# Shaping a minibinder against an AraC family regulator

A lone tryptophan stands out among the phenylalanines, tyrosines and polar residues of this largely helical binding site. It belongs to the target, an AraC family transcriptional regulator from Pseudomonadota, possibly represented here by just one domain. The binder is a 67-residue miniprotein that meets it with two helices.

Target sequence: MKTLKMLIVRSRDILKKDVLIKDILFYLNNNYREKITLEQLSKKFRASVSYICHEFTKEYRISPINYVIQRRMTEAKWSLTNTELSQAEISWRVGYENVDHFAKLFLRHVGCSPSDYRRQFKNCFAEQEILSEFPQPVSLAG

Starting binder: LEGLSKEERDKVKKAMIRDLLAIDKELTKEFKRLYKLGAGDPEIKRKQVAIFKAQRAIFGIINELVN

Co-folded model of the target and the binder:
Amino acid sequence: MKTLKMLIVRSRDILKKDVLIKDILFYLNNNYREKITLEQLSKKFRASVSYICHEFTKEYRISPINYVIQRRMTEAKWSLTNTELSQAEISWRVGYENVDHFAKLFLRHVGCSPSDYRRQFKNCFAEQEILSEFPQPVSLAG
Amino acid sequence: LEGLSKEERDKVKKAMIRDLLAIDKELTKEFKRLYKLGAGDPEIKRKQVAIFKAQRAIFGIINELVN
Repeated sequence: MKTLKMLIVRSRDILKKDVLIKDILFYLNNNYREKITLEQLSKKFRASVSYICHEFTKEYRISPINYVIQRRMTEAKWSLTNTELSQAEISWRVGYENVDHFAKLFLRHVGCSPSDYRRQFKNCFAEQEILSEFPQPVSLAG
Repeated sequence: LEGLSKEERDKVKKAMIRDLLAIDKELTKEFKRLYKLGAGDPEIKRKQVAIFKAQRAIFGIINELVN
């Protein structure tokens, strides 16, 4: 009796965890430009911060917050090399209100400053690949 | 992924995401290593561009797997 009850409880916990971790990743992947805090995740997914961080990291070997940072940095790299947007504007577009904080995170996670990254890699990506992801721009005054 | 149950497909997708994130982590380390060796060297720069293209593709694939 106790052994079967423990197995049922354990099996339900395993299934619940699988859905939760998938749902967290889906949320981060689609909302990484918005403000994300561990407290927001805790409230939204009705699980403690400690549980979320532990189970997400166990599954994906990266913390939820570091996943958001890496996702944002990938978008920032593209913007630095393919647009003329200022560092402050790129910072805001990828989800950081403070450009100095953005620059510190970029240096730490990418390995060079945003200014150095732009200087060295601007226009290094094929324009044809970029156009296939976006409609041909119409030349209009914005 | 065809012919698998929903639970089996989800399991495969989670494993693929984990592997892709491990690759992304190694690509980030390699980019930093290359940057220290010779920022501005055309051959190193070519490798770093390839790394970034791979990292963009990784997150594109993760987006498809999650949705």

Nothing here is measured: the structures are predictions, and every binding outcome is inferred from them. Each mutant is made from, and compared with, the best design so far, called the reference.

## 1. D24E/F52E

What does placing a glutamate on each binder helix do? D24E/F52E is predicted to impair binding, so the starting design remains the reference. Binder residue 24 only grazes the target's Gln70, before and after. Phe52 rests against the target's Thr74, Lys77, Trp78 (the lone tryptophan) and Phe125, whereas Glu52 keeps only Lys77. A carboxylate may suit this partly aromatic patch poorly, but neither mutation is tested alone.

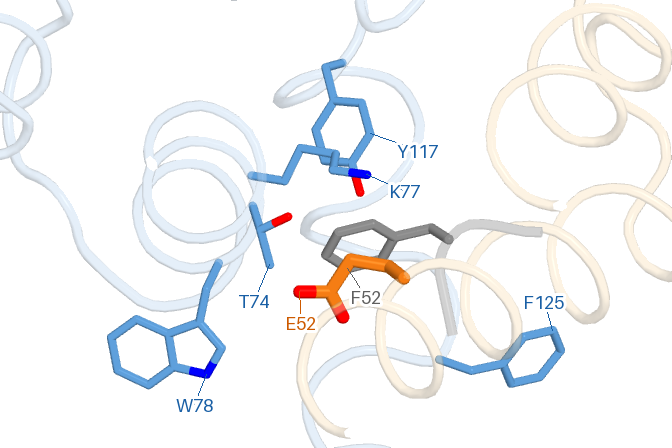
F52E near the target's Lys77, Trp78 and Phe125, with the old side chain gray, the new one orange and target residues blue. Each close-up shows one of several predicted models, with close polar atoms joined by dashes; the text counts only contacts that most of the models share.

## 2. Y35W

How does tryptophan compare with tyrosine at position 35, on the binder's first helix? Y35W is expected to help and becomes the reference. Tyr35 touches the target's Cys112 and hydrogen-bonds to Asp116 and Gln120. Trp35 gives up those bonds but lies against the same residues and also reaches Phe121. The broader ring probably gains more in packing than it loses in polar bonds, which water can replace.

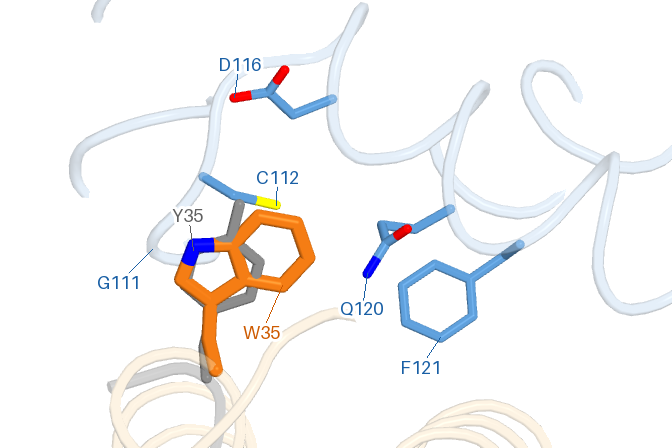
Y35W beside the target's Cys112, Asp116, Gln120 and Phe121.

## 3. D24N/T28N

What about two asparagines a turn apart on the first helix? D24N/T28N is predicted to improve binding, and both are carried forward. Asp24 only brushes the target's Gln70, and Thr28 only brushes Gln70 and His109. Each asparagine now hydrogen-bonds to Gln70, although the binder's Phe59 loses contact with it. Amides both donate and accept hydrogen bonds, which plausibly suits a glutamine partner, but the credit belongs to the pair.

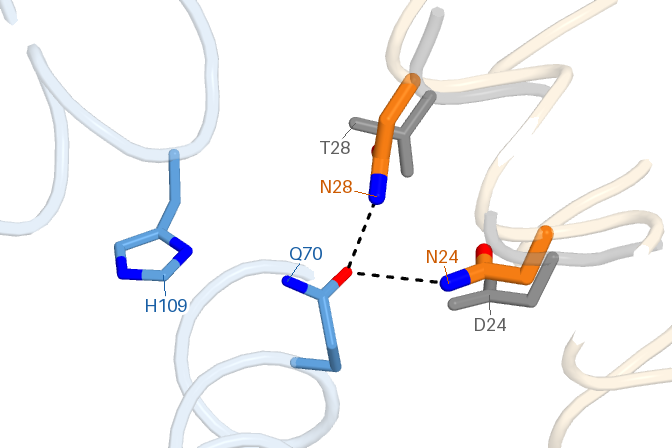
D24N/T28N with the target's Gln70 and His109.

## 4. N67E

How does a glutamate fare at the binder's C-terminus? N67E is predicted to leave binding about the same, and the reference stands. In the reference, Asn67 hydrogen-bonds to the target's Asn30, whereas Glu67 merely skims Phe26. The binder's Asn63 also loses its bond to the target's Asn29. These bonds near the chain end seem to contribute little.

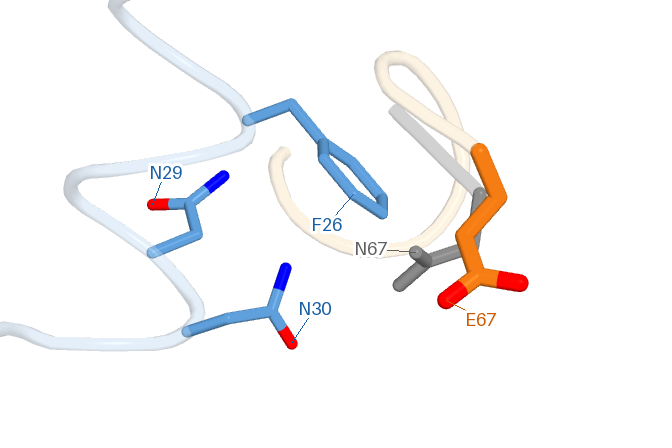
N67E near the target's Phe26, Asn29 and Asn30.

## 5. F52K

What happens with lysine at position 52, on the second helix? F52K is expected to neither help nor hurt, and is not kept. The ring's contacts with the target's Thr74, Lys77, Trp78 and Phe125 give way to a hydrogen bond with Thr81 and a salt bridge with Glu127. The binder's Arg56 also pairs with the target's Glu75, and its Phe59 regains Gln70. These gains may offset the lost aromatic packing.

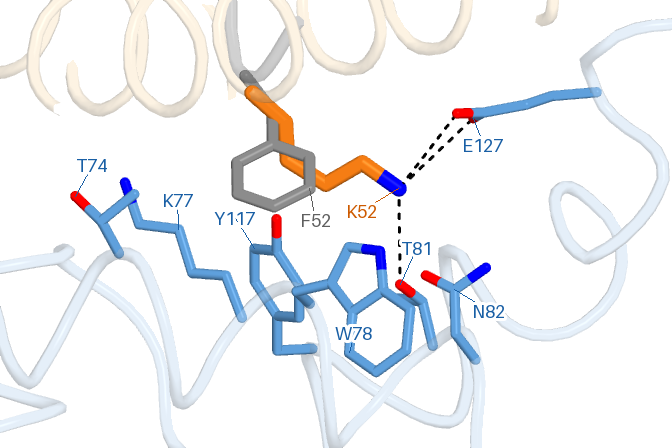
F52K among the target's Lys77, Trp78, Thr81 and Glu127.

## 6. F31Y

What does adding a hydroxyl to the first helix's Phe31 do? F31Y is predicted to impair binding severely and is dropped. Phe31 nestles against the target's Val110, Tyr117 and Phe121, and Tyr31 keeps these neighbors while adding Cys112. The contacts alone do not explain so large a loss. One possibility is that the hydroxyl is crowded into a hydrophobic pocket, where it sheds water without finding a hydrogen-bond partner.

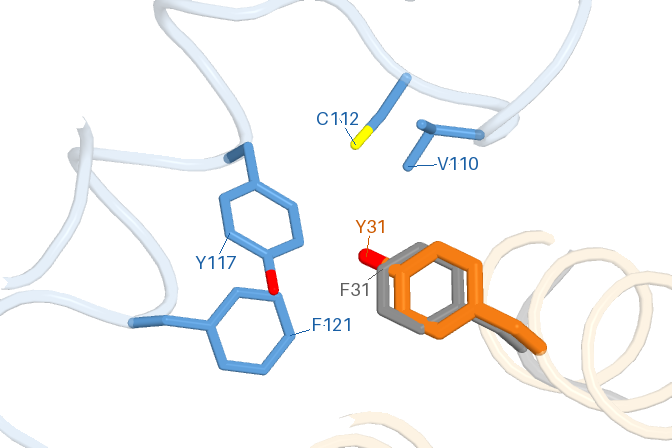
F31Y with the target's Val110, Cys112, Tyr117 and Phe121.

## 7. K53F

How does an aromatic ring compare with lysine at position 53, on the second helix? Predicted binding is essentially unchanged by K53F, so the lysine stays. Either side chain leans on the target's Phe125, while elsewhere the mutant loses the contact between its Lys32 and the target's His109. Lysine's hydrocarbon stem may already supply what packing this spot offers.

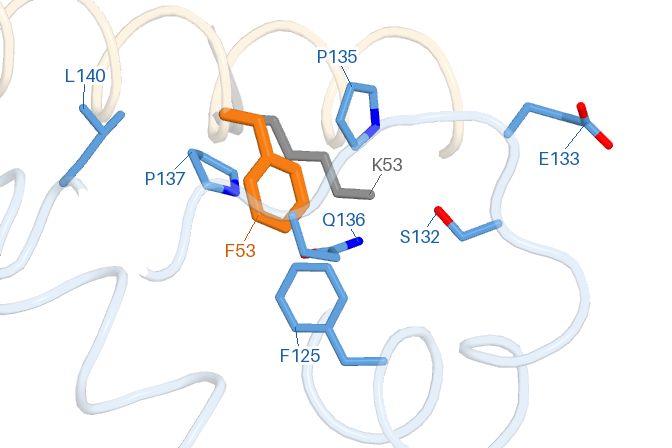
K53F near the target's Phe125, Pro135 and Pro137.

## 8. N67Q

What if the binder's terminal amide is lengthened by one carbon? N67Q is expected to make little difference, leaving the reference in place. Gln67 loses the hydrogen bond to the target's Asn30 and makes only glancing contact with Phe26. As with glutamate, the bond appears dispensable.

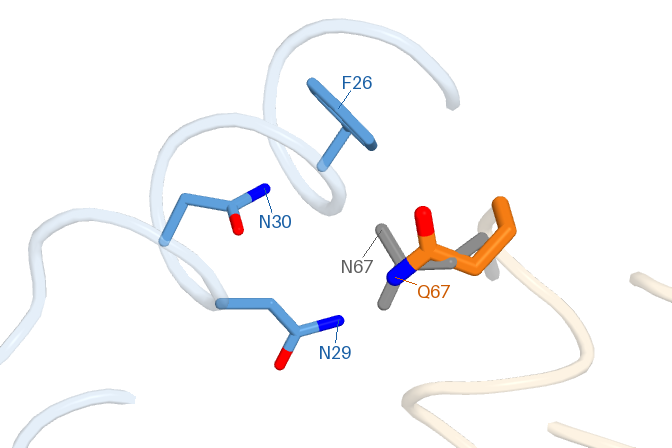
N67Q beside the target's Phe26, Asn29 and Asn30.

## 9. N67D

And aspartate, which has asparagine's shape but carries a charge? N67D has no clear predicted effect on binding and is set aside. Asp67 trades the bond to the target's Asn30 for a faint touch on Phe26, and the binder's Asn63 lets go of the target's Asn29. Neither length nor negative charge seems to matter much here, perhaps because chain ends are mobile and exposed to water.

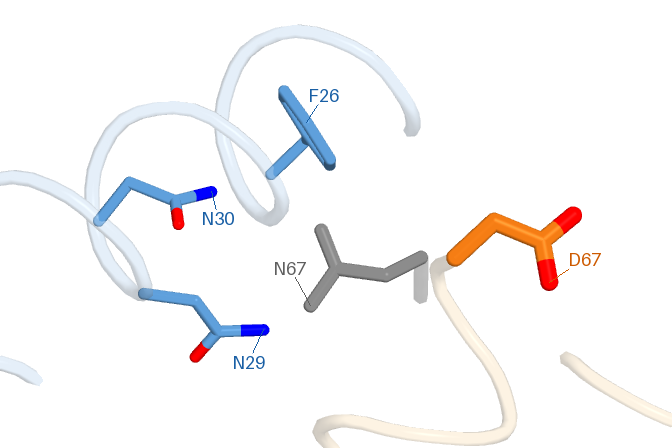
N67D alongside the target's Phe26, Asn29 and Asn30.

## 10. R56H

How does histidine do in place of the second helix's Arg56? R56H is predicted to bind about as well as the reference, which keeps its arginine. Arg56 lies against the target's Trp78, whereas the shorter His56 only just reaches Trp78 and Thr74. The binder's Phe59 regains the target's Gln70. Arginine often pairs well with tryptophan, but here the contact appears minor or easily compensated.

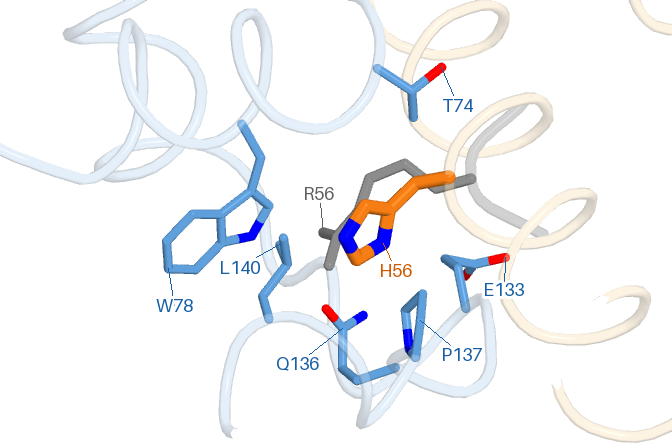
R56H near the target's Thr74 and Trp78.

## 11. F52M/R56H

What if that histidine comes with a methionine one turn away? F52M/R56H is expected to be roughly neutral, and neither mutation is retained. Met52 leaves the target's Thr74, Lys77 and Trp78, keeps Phe125 and picks up Tyr117 and Phe121. His56 sits against Trp78, as the arginine does. Since R56H alone is also neutral, flexible methionine seems to find packing about as useful as phenylalanine's.

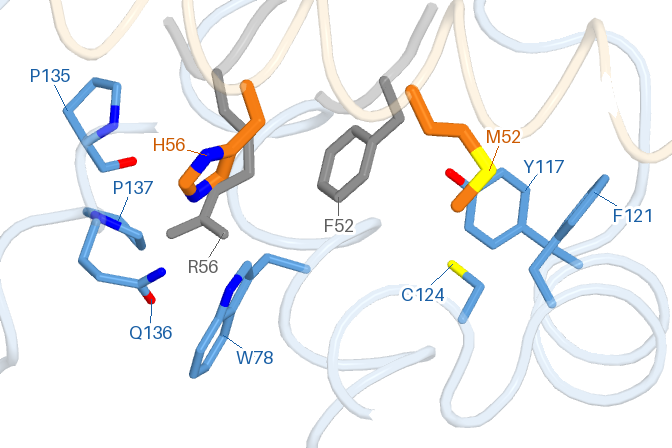
F52M/R56H among the target's Trp78, Tyr117 and Phe121.

## 12. N28L

What follows when the first helix's Asn28 becomes a leucine of similar size? N28L is expected to hurt, so the asparagine remains. Leu28 cannot make the side-chain hydrogen bonds of an amide: the bond to the target's Gln70 goes, and it settles against His109 instead. The binder's Phe59 regains Gln70, but the new packing apparently fails to repay what position 28 loses.

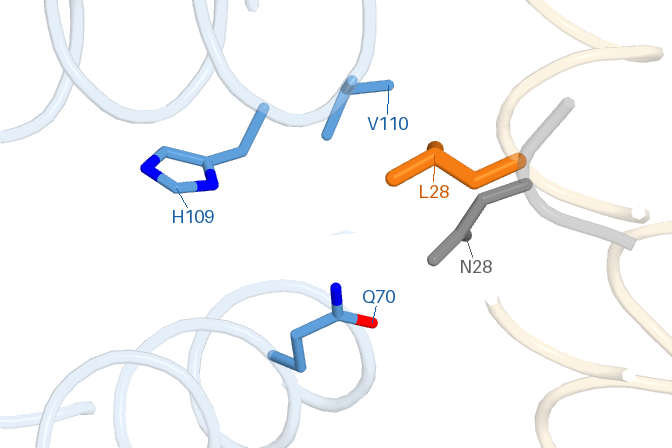
N28L with the target's Gln70, His109 and Val110.

## 13. F59W

How does a larger ring fare at position 59, on the second helix? F59W is predicted to improve binding and becomes the reference. Phe59 contacts the target's Tyr67 and Arg71. Trp59 keeps both, extends to Gln70 and Thr74, and hydrogen-bonds to Thr74, while the binder's Val66 gains the target's Asn29. Indole offers a broad face and an NH donor, a likely match for this mixed aromatic and polar surface.

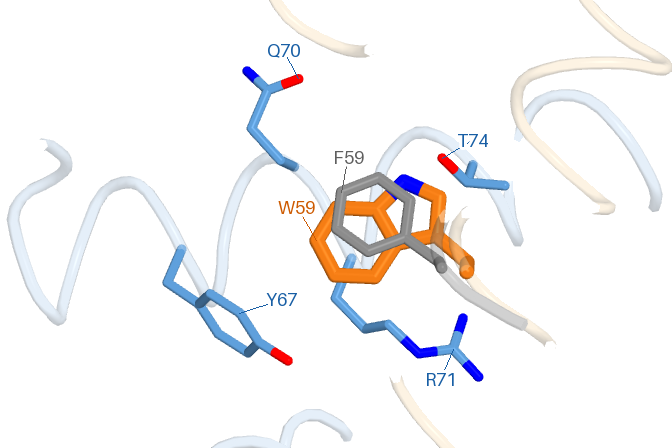
F59W beside the target's Tyr67, Gln70, Arg71 and Thr74.

## 14. V49M

What does a longer hydrophobic side chain do at position 49, on the second helix? With V49M, predicted binding hardly moves, and the valine is kept. Both residues meet the target's Phe121, Cys124 and Phe125. The extra length finds no new partner, suggesting that valine already covers this patch adequately.

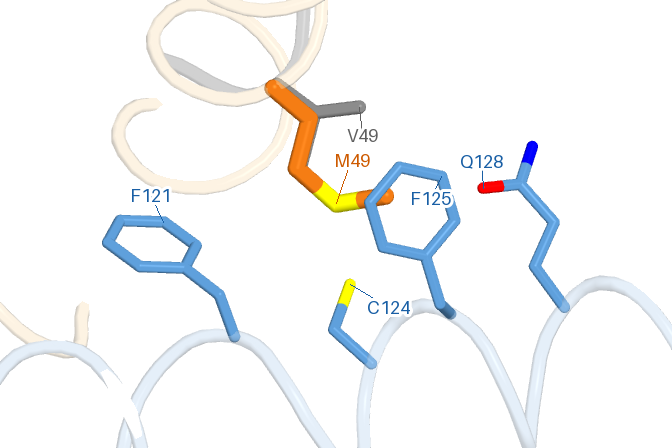
V49M near the target's Phe121, Cys124 and Phe125.

## 15. N28F

What about phenylalanine at the binder's position 28? N28F is expected to leave binding much as it is, so the reference holds. Phe28 loses the hydrogen bond to the target's Gln70 but spreads across Gln70, Met73 and His109. The binder's Phe52 gains the target's Thr74, while its Trp35 loses Phe121. Unlike leucine, the ring stays in contact with Gln70 and may cover enough surface to make up for the bond.

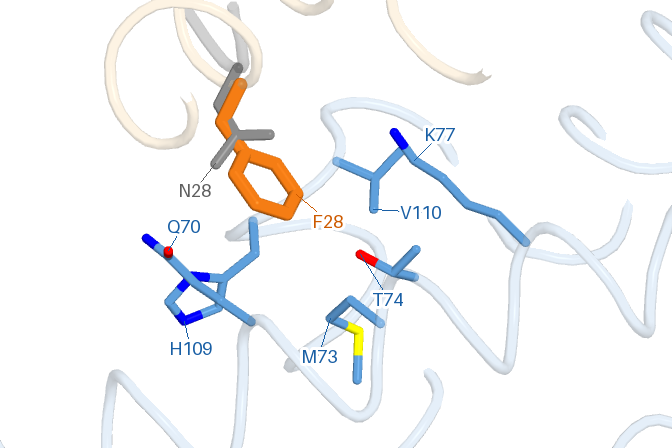
N28F among the target's Gln70, Met73 and His109.

## 16. V66I

What does one more carbon do at position 66, at the end of the second helix? V66I is predicted to make no real difference to binding and is not adopted. Valine and isoleucine both rest on the target's Leu25, Phe26 and Asn29, so the added bulk seems to bring nothing new.

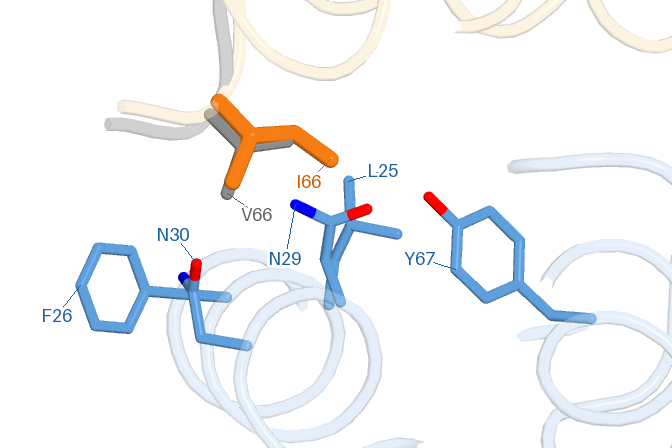
V66I beside the target's Leu25, Phe26 and Asn29.

## What this target wants from a binder

The best design is mutant 13, which carries D24N/T28N/Y35W/F59W. It is predicted to bind far better than the starting design, and its interface is modelled with confidence.

Final binder: LEGLSKEERDKVKKAMIRDLLAINKELNKEFKRLWKLGAGDPEIKRKQVAIFKAQRAIWGIINELVN

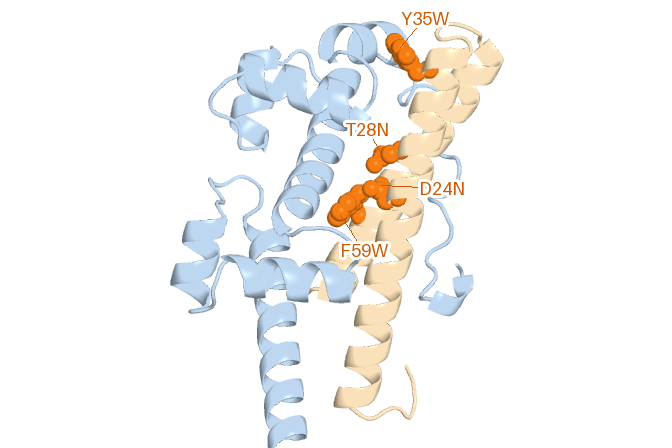
The final complex, with the target pale blue, the binder pale orange and the side chains that differ from the start as orange spheres.

The predictions favor a binder with three aromatic anchors. Phe31 fits against the target's Val110, Tyr117 and Phe121, Trp35 covers Cys112, Asp116, Gln120 and Phe121, and Trp59 combines broad packing with a hydrogen bond to Thr74. They also favor the binder's Asn24 and Asn28 as a pair of partners for the target's Gln70, although phenylalanine does about as well at 28.

Other binder positions look more permissive. Position 52 accepts phenylalanine, lysine or, alongside His56, methionine, each with its own contacts. Valine suffices at 49 and 66, and the mutations tried at 53, 56 and 67 leave predicted binding about level. The salt bridges from the binder's Asp10, Lys14 and Arg18 to the target's Lys22, Asp18 and Glu59, respectively, appear in both the starting and final models, but their worth is untested.

The predictions argue most strongly against tyrosine at binder position 31, and also against leucine at 28 and glutamates at 24 and 52 together. Extra bulk is favored at 35 and 59, where it reaches new target surface, but shows no benefit where it only repeats existing contacts.